Interviewer: Let's begin with the starting design, a 94-residue minibinder against a DUF3783 domain-containing protein from Lachnotalea sp. AF33-28.

Target: MNMKVKKELILYYHPLEEAGARRAFAVFERLGIPAVLVNRQDITQQIGCLAGLPGFGKKPVPDELPEIREEVMVLSDIGGARLDDLLAALKEAQIPRIELKAVVTDTNKKWKFYQLYEELRKENFLMRTRRPQ

Starting binder: MSLDEEIEYKRERLQFKLRIILREAEDEFYVNYLEAVVEVYFGNSSIYVRLARRLRKFRRARGGGRARRIQLLADIYDLLSRFLKALAEKRRRQ

Here is the predicted structure of the unmutated complex.
Amino acid sequence: MNMKVKKELILYYHPLEEAGARRAFAVFERLGIPAVLVNRQDITQQIGCLAGLPGFGKKPVPDELPEIREEVMVLSDIGGARLDDLLAALKEAQIPRIELKAVVTDTNKKWKFYQLYEELRKENFLMRTRRPQ
Amino acid sequence: MSLDEEIEYKRERLQFKLRIILREAEDEFYVNYLEAVVEVYFGNSSIYVRLARRLRKFRRARGGGRARRIQLLADIYDLLSRFLKALAEKRRRQ
């Protein structure tokens, strides 16, 4: 549990877990940005808990877990030039575009990780289906 | 989630997505995202008409230089951010 200090953190989920995350984590490590691999058992935890924010404790894991079928990258305390550096480094390393990206906010820190995923997925689907017709 | 929280969240999402689009040059998703946000929040309001006009201008600039397209995106962001801020303020006083 950390104090409220400006600390960069990435919460990253990949459907293939560690094997699928290896290349992206190499980029995060090169930039000196700490990253947490969000496991399937962790997807029911609040964003604030996974990000180590004060006031968020770990909750019991339910018997049945929702499924997340895509990569998700959630950024904490990463903005401005550091966000630009991260995006450029991922592109330079030829990491495929991660479609579902978010930043931790006062609003979504209370949401469970899978709930944030569902919101990002709905947003992405709406954008694709509302292309010029 | 309260209406005020929803508006602020959508504003934060817009700001973040605009930053991503400007860095990744992902014009297709930016246009669709803005159209979806505008339609959801504003419908057939005068705000929607003004934003839709800006979005069409951005689409027509696809063959233009990167600097021009970045400027058009920034103009759209500024307009939408001002409208979302004004909307949140108006609803807070009701």
């Amino acid at each position: 549990m950390n104090m409220k200090v400006k600390k960069e953190l990435i919460l990253y989920y990949h459907p293939l877990e560690e094997a699928g995350a290896r290349r992206a984590f190499a980029v995060f490590e090169r930039l000196g940005i700490p990253a947490v691999l969000v496991n399937r058992q962790d997807i029911t935890q609040q964003i604030g808990c996974l990000a180590g924010l004060p006031g968020f404790g770990k909750k019991p894991v339910p018997d049945e877990l929702p499924e997340i079928r895509e990569e998700v990258m959630v950024l904490s305390d990463i903005g401005g030039a550091r966000l630009d550096d991260l995006l450029a480094a991922l592109k330079e390393a030829q990491i495929p575009r991660i479609e579902l990206k978010a930043v931790v906010t006062d609003t979504n820190k209370k949401w469970k990780f899978y709930q944030l995923y569902e919101e990002l997925r709905k947003e992405n689907f709406l954008m694709r289906t509302r292309r010029p017709q | 989630m309260s209406l005020d929280e929803e508006i602020e969240y959508k504003r934060e999402r817009l700001q973040f997505k605009l930053r991503i689009i400007l860095r990744e040059a992902e014009d297709e998703f930016y246009v669709n995202y803005l159209e979806a946000v505008v339609e959801v929040y504003f419908g057939n309001s005068s705000i929607y008409v003004r934003l839709a006009r800006r979005l069409r201008k951005f689409r027509r600039a696809r063959g233009g230089g990167r600097a021009r397209r970045i400027q058009l995106l920034a103009d759209i962001y500024d307009l939408l951010s001002r409208f979302l801020k004004a909307l949140a303020e108006k609803r807070r006083r009701q």

How does it sit?

Designer: Its first helix lies along the target. Binder Phe16 nestles among target Leu75, Leu83, Lys101, Ala102 and Val103, while binder Arg13 hydrogen-bonds to the target's Lys101 backbone and pairs with its Glu123. The second helix reaches the target's C-terminal end. All structures and binding outcomes here are computed, not measured.

Interviewer: Which binds more strongly, the start or a candidate with glutamate in place of Phe16 and tryptophan in place of Asn32?

Designer: The start is predicted to, and the candidate has no reliable pose. Glutamate would put a charge in Phe16's largely nonpolar pocket, a likely cost, though bulk at second-helix Asn32, which only grazes the target, may contribute.

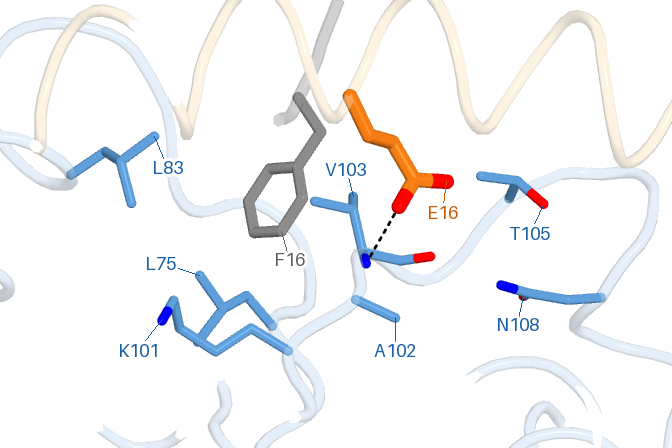
Glutamate in place of Phe16 near target Leu75, Leu83 and Val103, with the old side chain gray, the new orange and target residues blue. Only one of the repeated predictions is pictured each time, with dashes for its possible hydrogen bonds; a bond that most other predictions lack is treated as absent in the text.

Interviewer: Would valine in place of Phe16 and arginine in place of Glu24 improve the binder?

Designer: Probably not; it looks worse, and its placement is uncertain. Valine may underfill the pocket. Arginine in the binder's loop would replace a salt bridge to target Lys101 with possible repulsion.

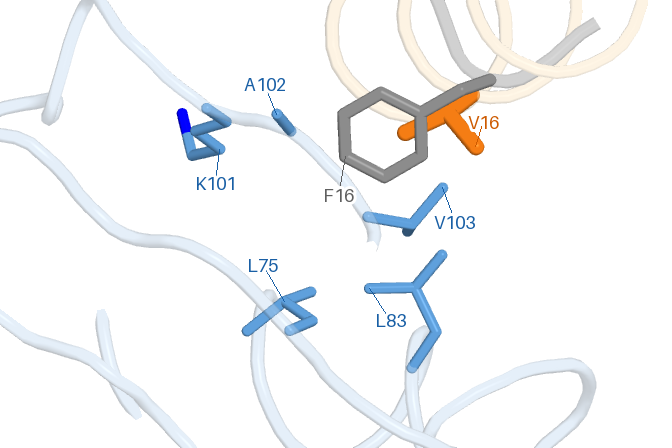
Valine in place of Phe16, overlaid on the earlier pose beside target Leu75, Leu83 and Val103.

Interviewer: Are tyrosine in place of Glu12 and glutamine in place of Glu39 worth keeping?

Designer: No, predicted binding declines, with no clear docking. Tyrosine may crowd target Thr105, where first-helix Glu12 rests, and neutral glutamine cannot keep Glu39's salt bridge from the second helix to target Arg130.

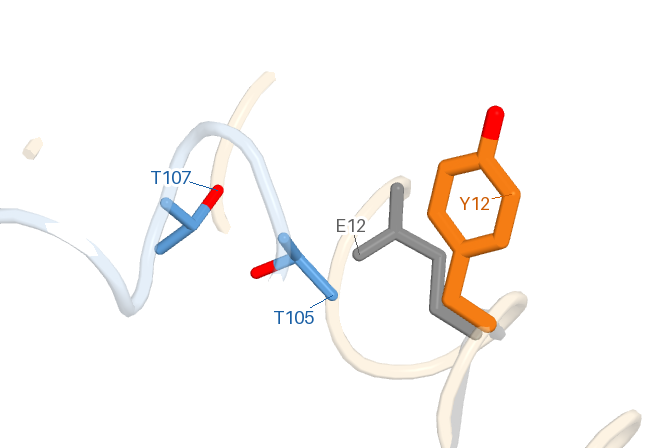
Tyrosine in place of Glu12, near target Thr105 and Thr107.

Interviewer: How does the binder fare with lysine in place of Arg13 and tyrosine in place of Phe29?

Designer: Worse in the prediction, without a dependable pose. Lysine keeps the charge but may not reach both of Arg13's partners. Tyrosine adds a hydroxyl where second-helix Phe29 lies against target Met127 and Arg128. Either could matter.

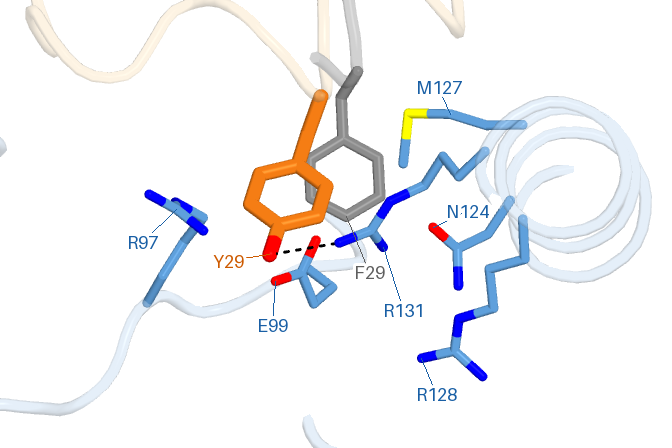
Tyrosine in place of Phe29, near target Met127 and Arg128.

Interviewer: Should we avoid glutamate in place of Tyr9, tyrosine in place of Arg23 and glutamine in place of Glu26?

Designer: Together, yes: modelled binding drops and the pose is unresolved. The first helix gives up Tyr9's ring against target Thr107 and Trp111, and Arg23's charge beside target Asp84. Those seem likelier causes than Glu26, which has no lasting contact.

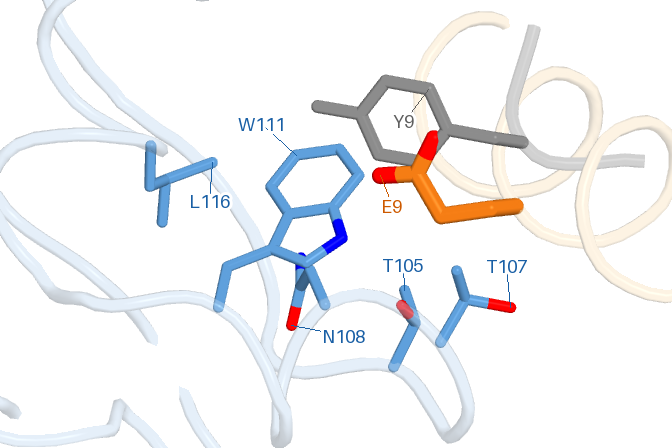
Glutamate in place of Tyr9, near target Thr107 and Trp111.

Interviewer: How does a candidate with proline in place of both Ala25 and Phe29, and glutamine in place of Arg69, rank against the start?

Designer: It appears far stronger, becoming the best design so far. Positions 25 and 69 make no stable contact before or after, and Pro29 merely brushes target Met127. The pose shifts, though: binder Arg13 gains target Leu120 and binder Ile20 gains target Leu83, while Phe16 loses that leucine and Glu39 its salt bridge. Prolines near the second helix's start may reshape it, but no edit can be credited alone.

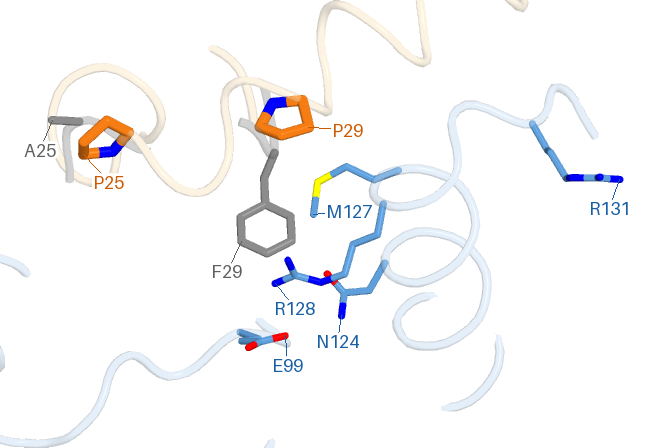
Prolines in place of Ala25 and Phe29, with target Met127 and Arg128.

Interviewer: Would adding proline in place of Ser46 and aspartate in place of Arg56 help?

Designer: Probably, yes; predicted binding improves, so both carry forward. Neither third-helix position holds a target contact before or after, so contacts don't explain the gain.

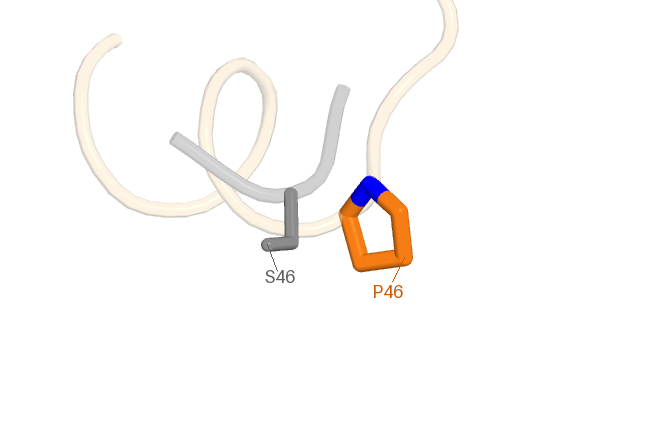
Proline in place of Ser46, with the earlier binder overlaid on the candidate's pose and no target residue close enough to show.

Interviewer: Would aspartate in place of Glu12 and glutamate in place of Ile47 be worth adopting?

Designer: Yes, computed binding improves, making this the best design so far. Glu12 had been hydrogen-bonding to target Thr105 and Thr107; Asp12 simply rests on Thr105, while binder Phe16 regains target Leu83. The shorter side chain may let the helix settle, though an indirect effect from position 47, off the interface in the third helix, remains possible.

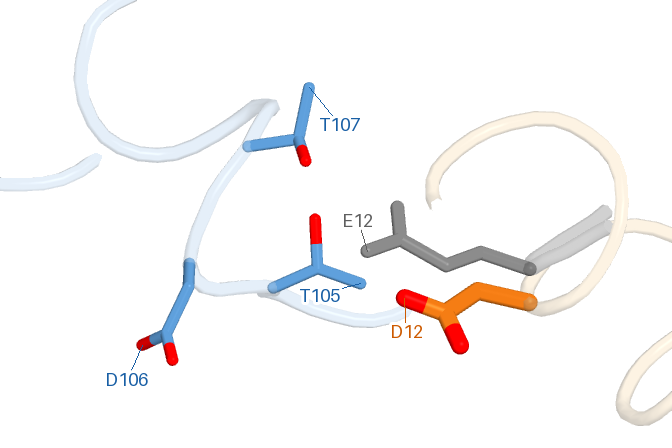
Aspartate in place of Glu12, near target Thr105, Asp106 and Thr107.

Interviewer: How do serine in place of Tyr33 and methionine in place of Leu80 compare with the best design so far?

Designer: They fare about equally in the model and aren't kept. Second-helix Tyr33 leans on target Leu126 and Arg130; serine loses both, while first-helix contacts reshuffle. Binder position 80 stays off the interface. The ring appears dispensable here.

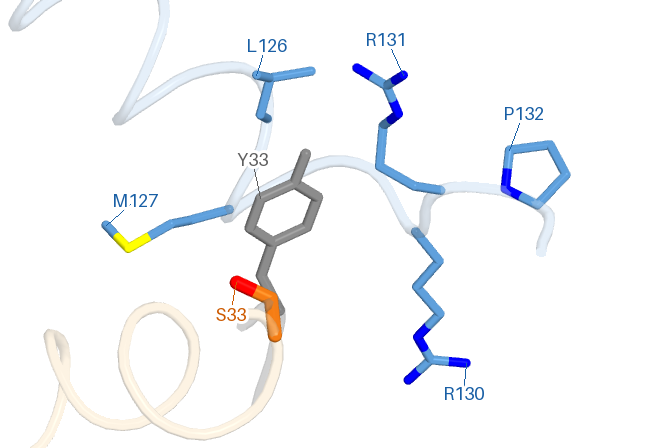
Serine in place of Tyr33, near target Leu126 and Arg130.

Interviewer: Should tyrosine in place of Phe16 and leucine in place of Arg19 be avoided?

Designer: As a pair, yes; predicted binding drops. Tyr16 retains only target Lys101 and Val103, perhaps because its hydroxyl suits the pocket poorly. On the same helix, Leu19 still touches target Leu83 but loses Arg19's hydrogen bond to the target's Gly80 backbone and salt bridge to its Asp84.

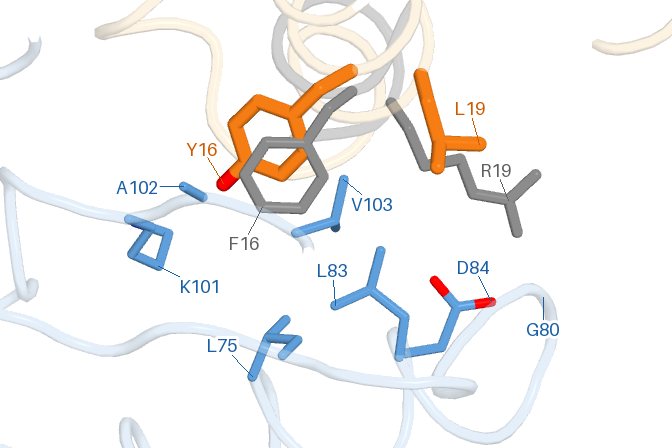
Tyrosine in place of Phe16 and leucine in place of Arg19, near target Leu83, Asp84 and Val103.

Interviewer: Rank leucine in place of Phe16, isoleucine in place of Glu24 and methionine in place of Tyr33 against the best design so far.

Designer: The best design so far is predicted to bind far more strongly; the candidate has no trustworthy pose. Leucine lacks phenylalanine's broad, flat face, and isoleucine cannot keep Glu24's salt bridges to target Arg97 and Lys101. Methionine's share is unknown.

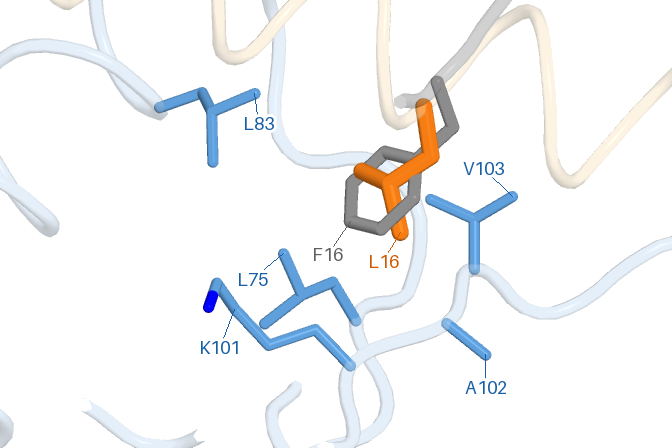
Leucine in place of Phe16, among target Leu75, Leu83 and Val103.

Interviewer: Would proline in place of Tyr33 and alanine in place of Val40 make a better binder?

Designer: Probably not; it looks far worse. Pro33 moves to target Met127, and Ala40 meets target Leu126, whereas valine only skimmed the target's tail. The pose shifts, and the first helix loses contacts, including Phe16's with target Leu83. Since serine was tolerated at 33, I suspect proline distorts the second helix.

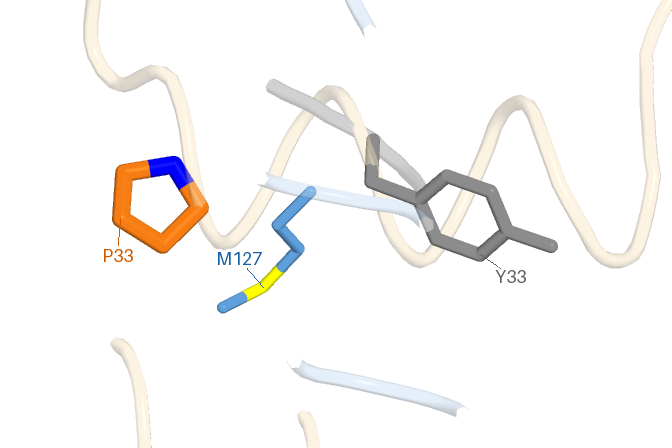
Proline in place of Tyr33 near target Met127, with the earlier binder overlaid on the candidate's pose.

Interviewer: Is aspartate in place of both Glu5 and Glu26, with serine in place of Tyr33, worth keeping?

Designer: No, expected binding declines sharply, with no convincing placement. First-helix Glu5 pairs with target Lys110, and second-helix Glu26 now lies against target Arg97. Given serine's earlier neutral showing, the aspartates are the likelier cause, perhaps for lack of reach.

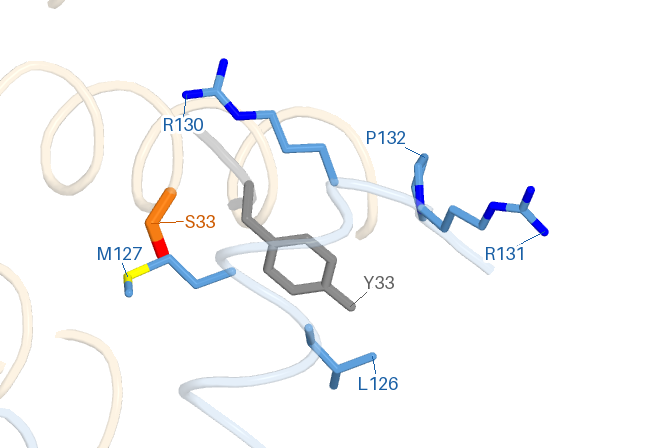
Serine in place of Tyr33, overlaid on the earlier pose near target Leu126 and Arg130.

Interviewer: How does a candidate with lysine in place of Glu8 and asparagine in place of Tyr9 fare?

Designer: Far worse, by prediction. On the first helix, Lys8 turns a like-charge encounter with target Asp106 into a salt bridge, and Asn9 hydrogen-bonds to target Thr105. But Tyr9's contact with target Trp111 disappears, suggesting that new polar bonds don't compensate for aromatic packing here.

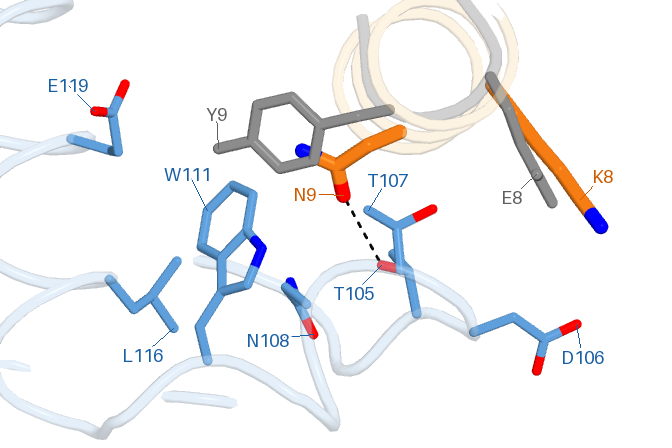
Lysine in place of Glu8 and asparagine in place of Tyr9, near target Thr105, Asp106 and Trp111.

Interviewer: Should we avoid tyrosine in place of Arg13 and isoleucine in place of Lys17?

Designer: Yes, modelled binding falls steeply. Tyr13 lies against target Leu120, Glu123 and Met127 but lacks arginine's backbone hydrogen bond and salt bridge, and the pose shifts. Position 17, one turn along, is marginal before and after, so losing arginine's anchoring is the likelier explanation.

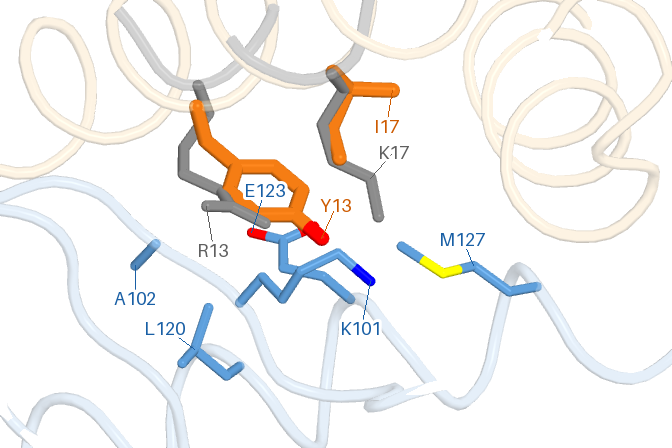
Tyrosine in place of Arg13 and isoleucine in place of Lys17, near target Lys101, Glu123 and Met127.

Interviewer: Which is stronger, the best design so far or one with asparagine in place of Arg19 and glycine in place of Ala36?

Designer: Neither; they look equivalent in the model, so nothing changes. Asn19 loses all of arginine's contacts, and second-helix Gly36 loses a glancing touch on target Pro132. New hydrogen bonds from binder Glu5 and Asp12 may compensate. Arg19 seems replaceable, which points toward Tyr16 in the earlier tyrosine and leucine candidate.

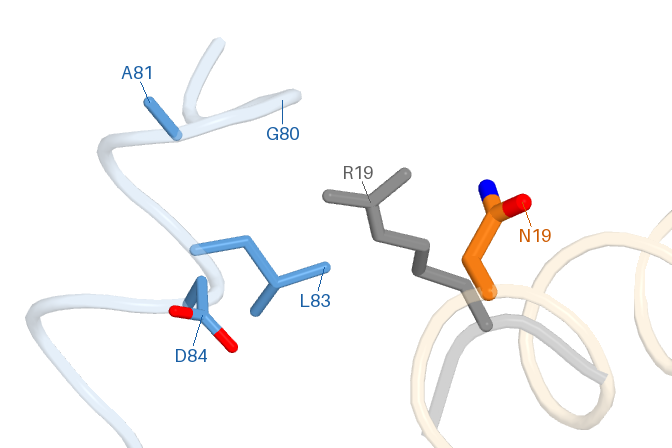
Asparagine in place of Arg19, near target Gly80, Leu83 and Asp84.

Interviewer: Would asparagine in place of Asp12 and methionine in place of Tyr33 improve things?

Designer: Probably not; binding looks far worse, and the docking is uncertain. Asparagine removes the charge beside target Thr105, and methionine replaces the ring against target Leu126 and Arg130. Both candidates carrying Met33 rank poorly, but neither isolates it.

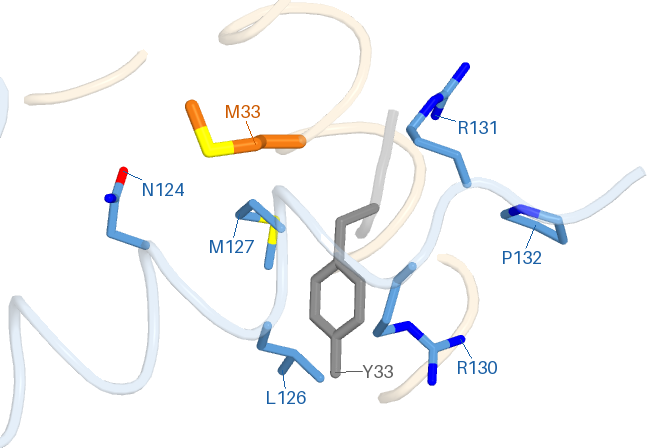
Methionine in place of Tyr33, near target Leu126, Met127 and Arg130.

Interviewer: Would you keep glutamate in place of Phe16 and valine in place of Ile20?

Designer: No, predicted binding declines heavily, without a credible pose. Charge again replaces the pocket's ring, while valine trims the neighbouring side chain that covers target Leu83 and Leu87. Both plausibly weaken the same nonpolar patch.

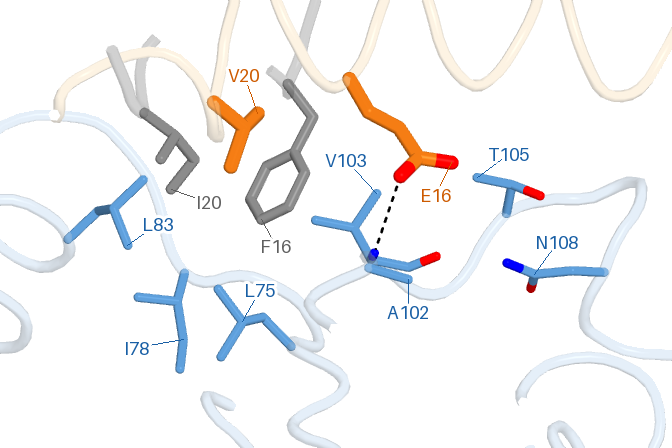
Glutamate in place of Phe16 and valine in place of Ile20, near target Leu75, Leu83 and Val103.

Interviewer: How do proline in place of Asp12 and lysine in place of Arg23 fare?

Designer: Far worse, according to the prediction. Pro12 still touches target Thr105, and Lys23 keeps target Leu87 and adds Asp84, though binder Glu5 loses its salt bridge. Those contacts hardly explain the drop; proline may disrupt the first helix midway along.

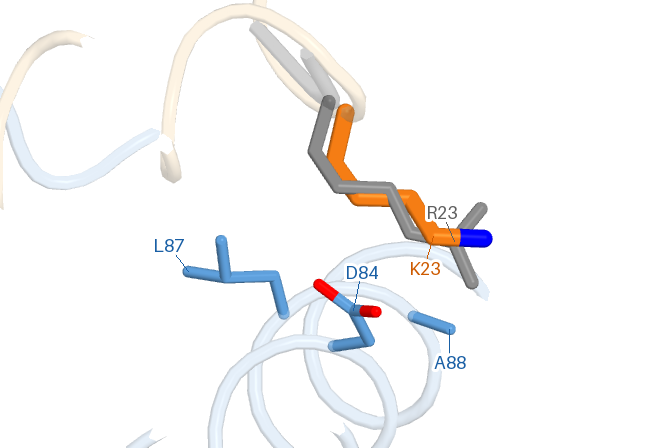
Lysine in place of Arg23, near target Asp84, Leu87 and Ala88.

Interviewer: Which design comes out best overall?

Designer: The one carrying Asp12, Pro25, Pro29, Pro46, Glu47, Asp56 and Gln69. It is predicted to bind far better than the start, with a confidently modelled interface.

Final binder: MSLDEEIEYKRDRLQFKLRIILREPEDEPYVNYLEAVVEVYFGNSPEYVRLARRLDKFRRARGGGRARQIQLLADIYDLLSRFLKALAEKRRRQ

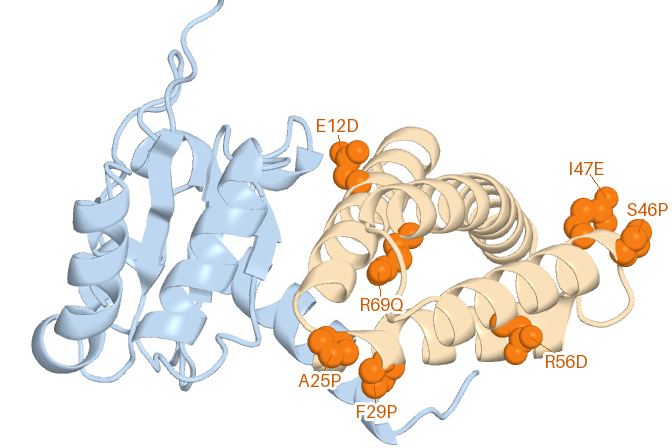
The whole final complex, with the target pale blue, the binder pale orange and side chains differing from the start as orange spheres.

Interviewer: So what does this target want from a binder?

Designer: The predictions favor a first helix with phenylalanine at 16 in the nonpolar pocket, isoleucine at 20 beside it, tyrosine at 9 against target Trp111, and arginine at 13 linking the target's Lys101 backbone and Glu123. They favor a short acidic side chain at 12, and glutamates at 5, 24 and 26 facing target lysines and arginine. Binder Arg19 and Tyr33 appear more negotiable.

They disfavor charged, smaller or hydroxyl-bearing replacements for Phe16, and proline at 12 or 33, although prolines at 25, 29 and 46 accompany predicted gains. Because the edits come in groups, each preference is an inference.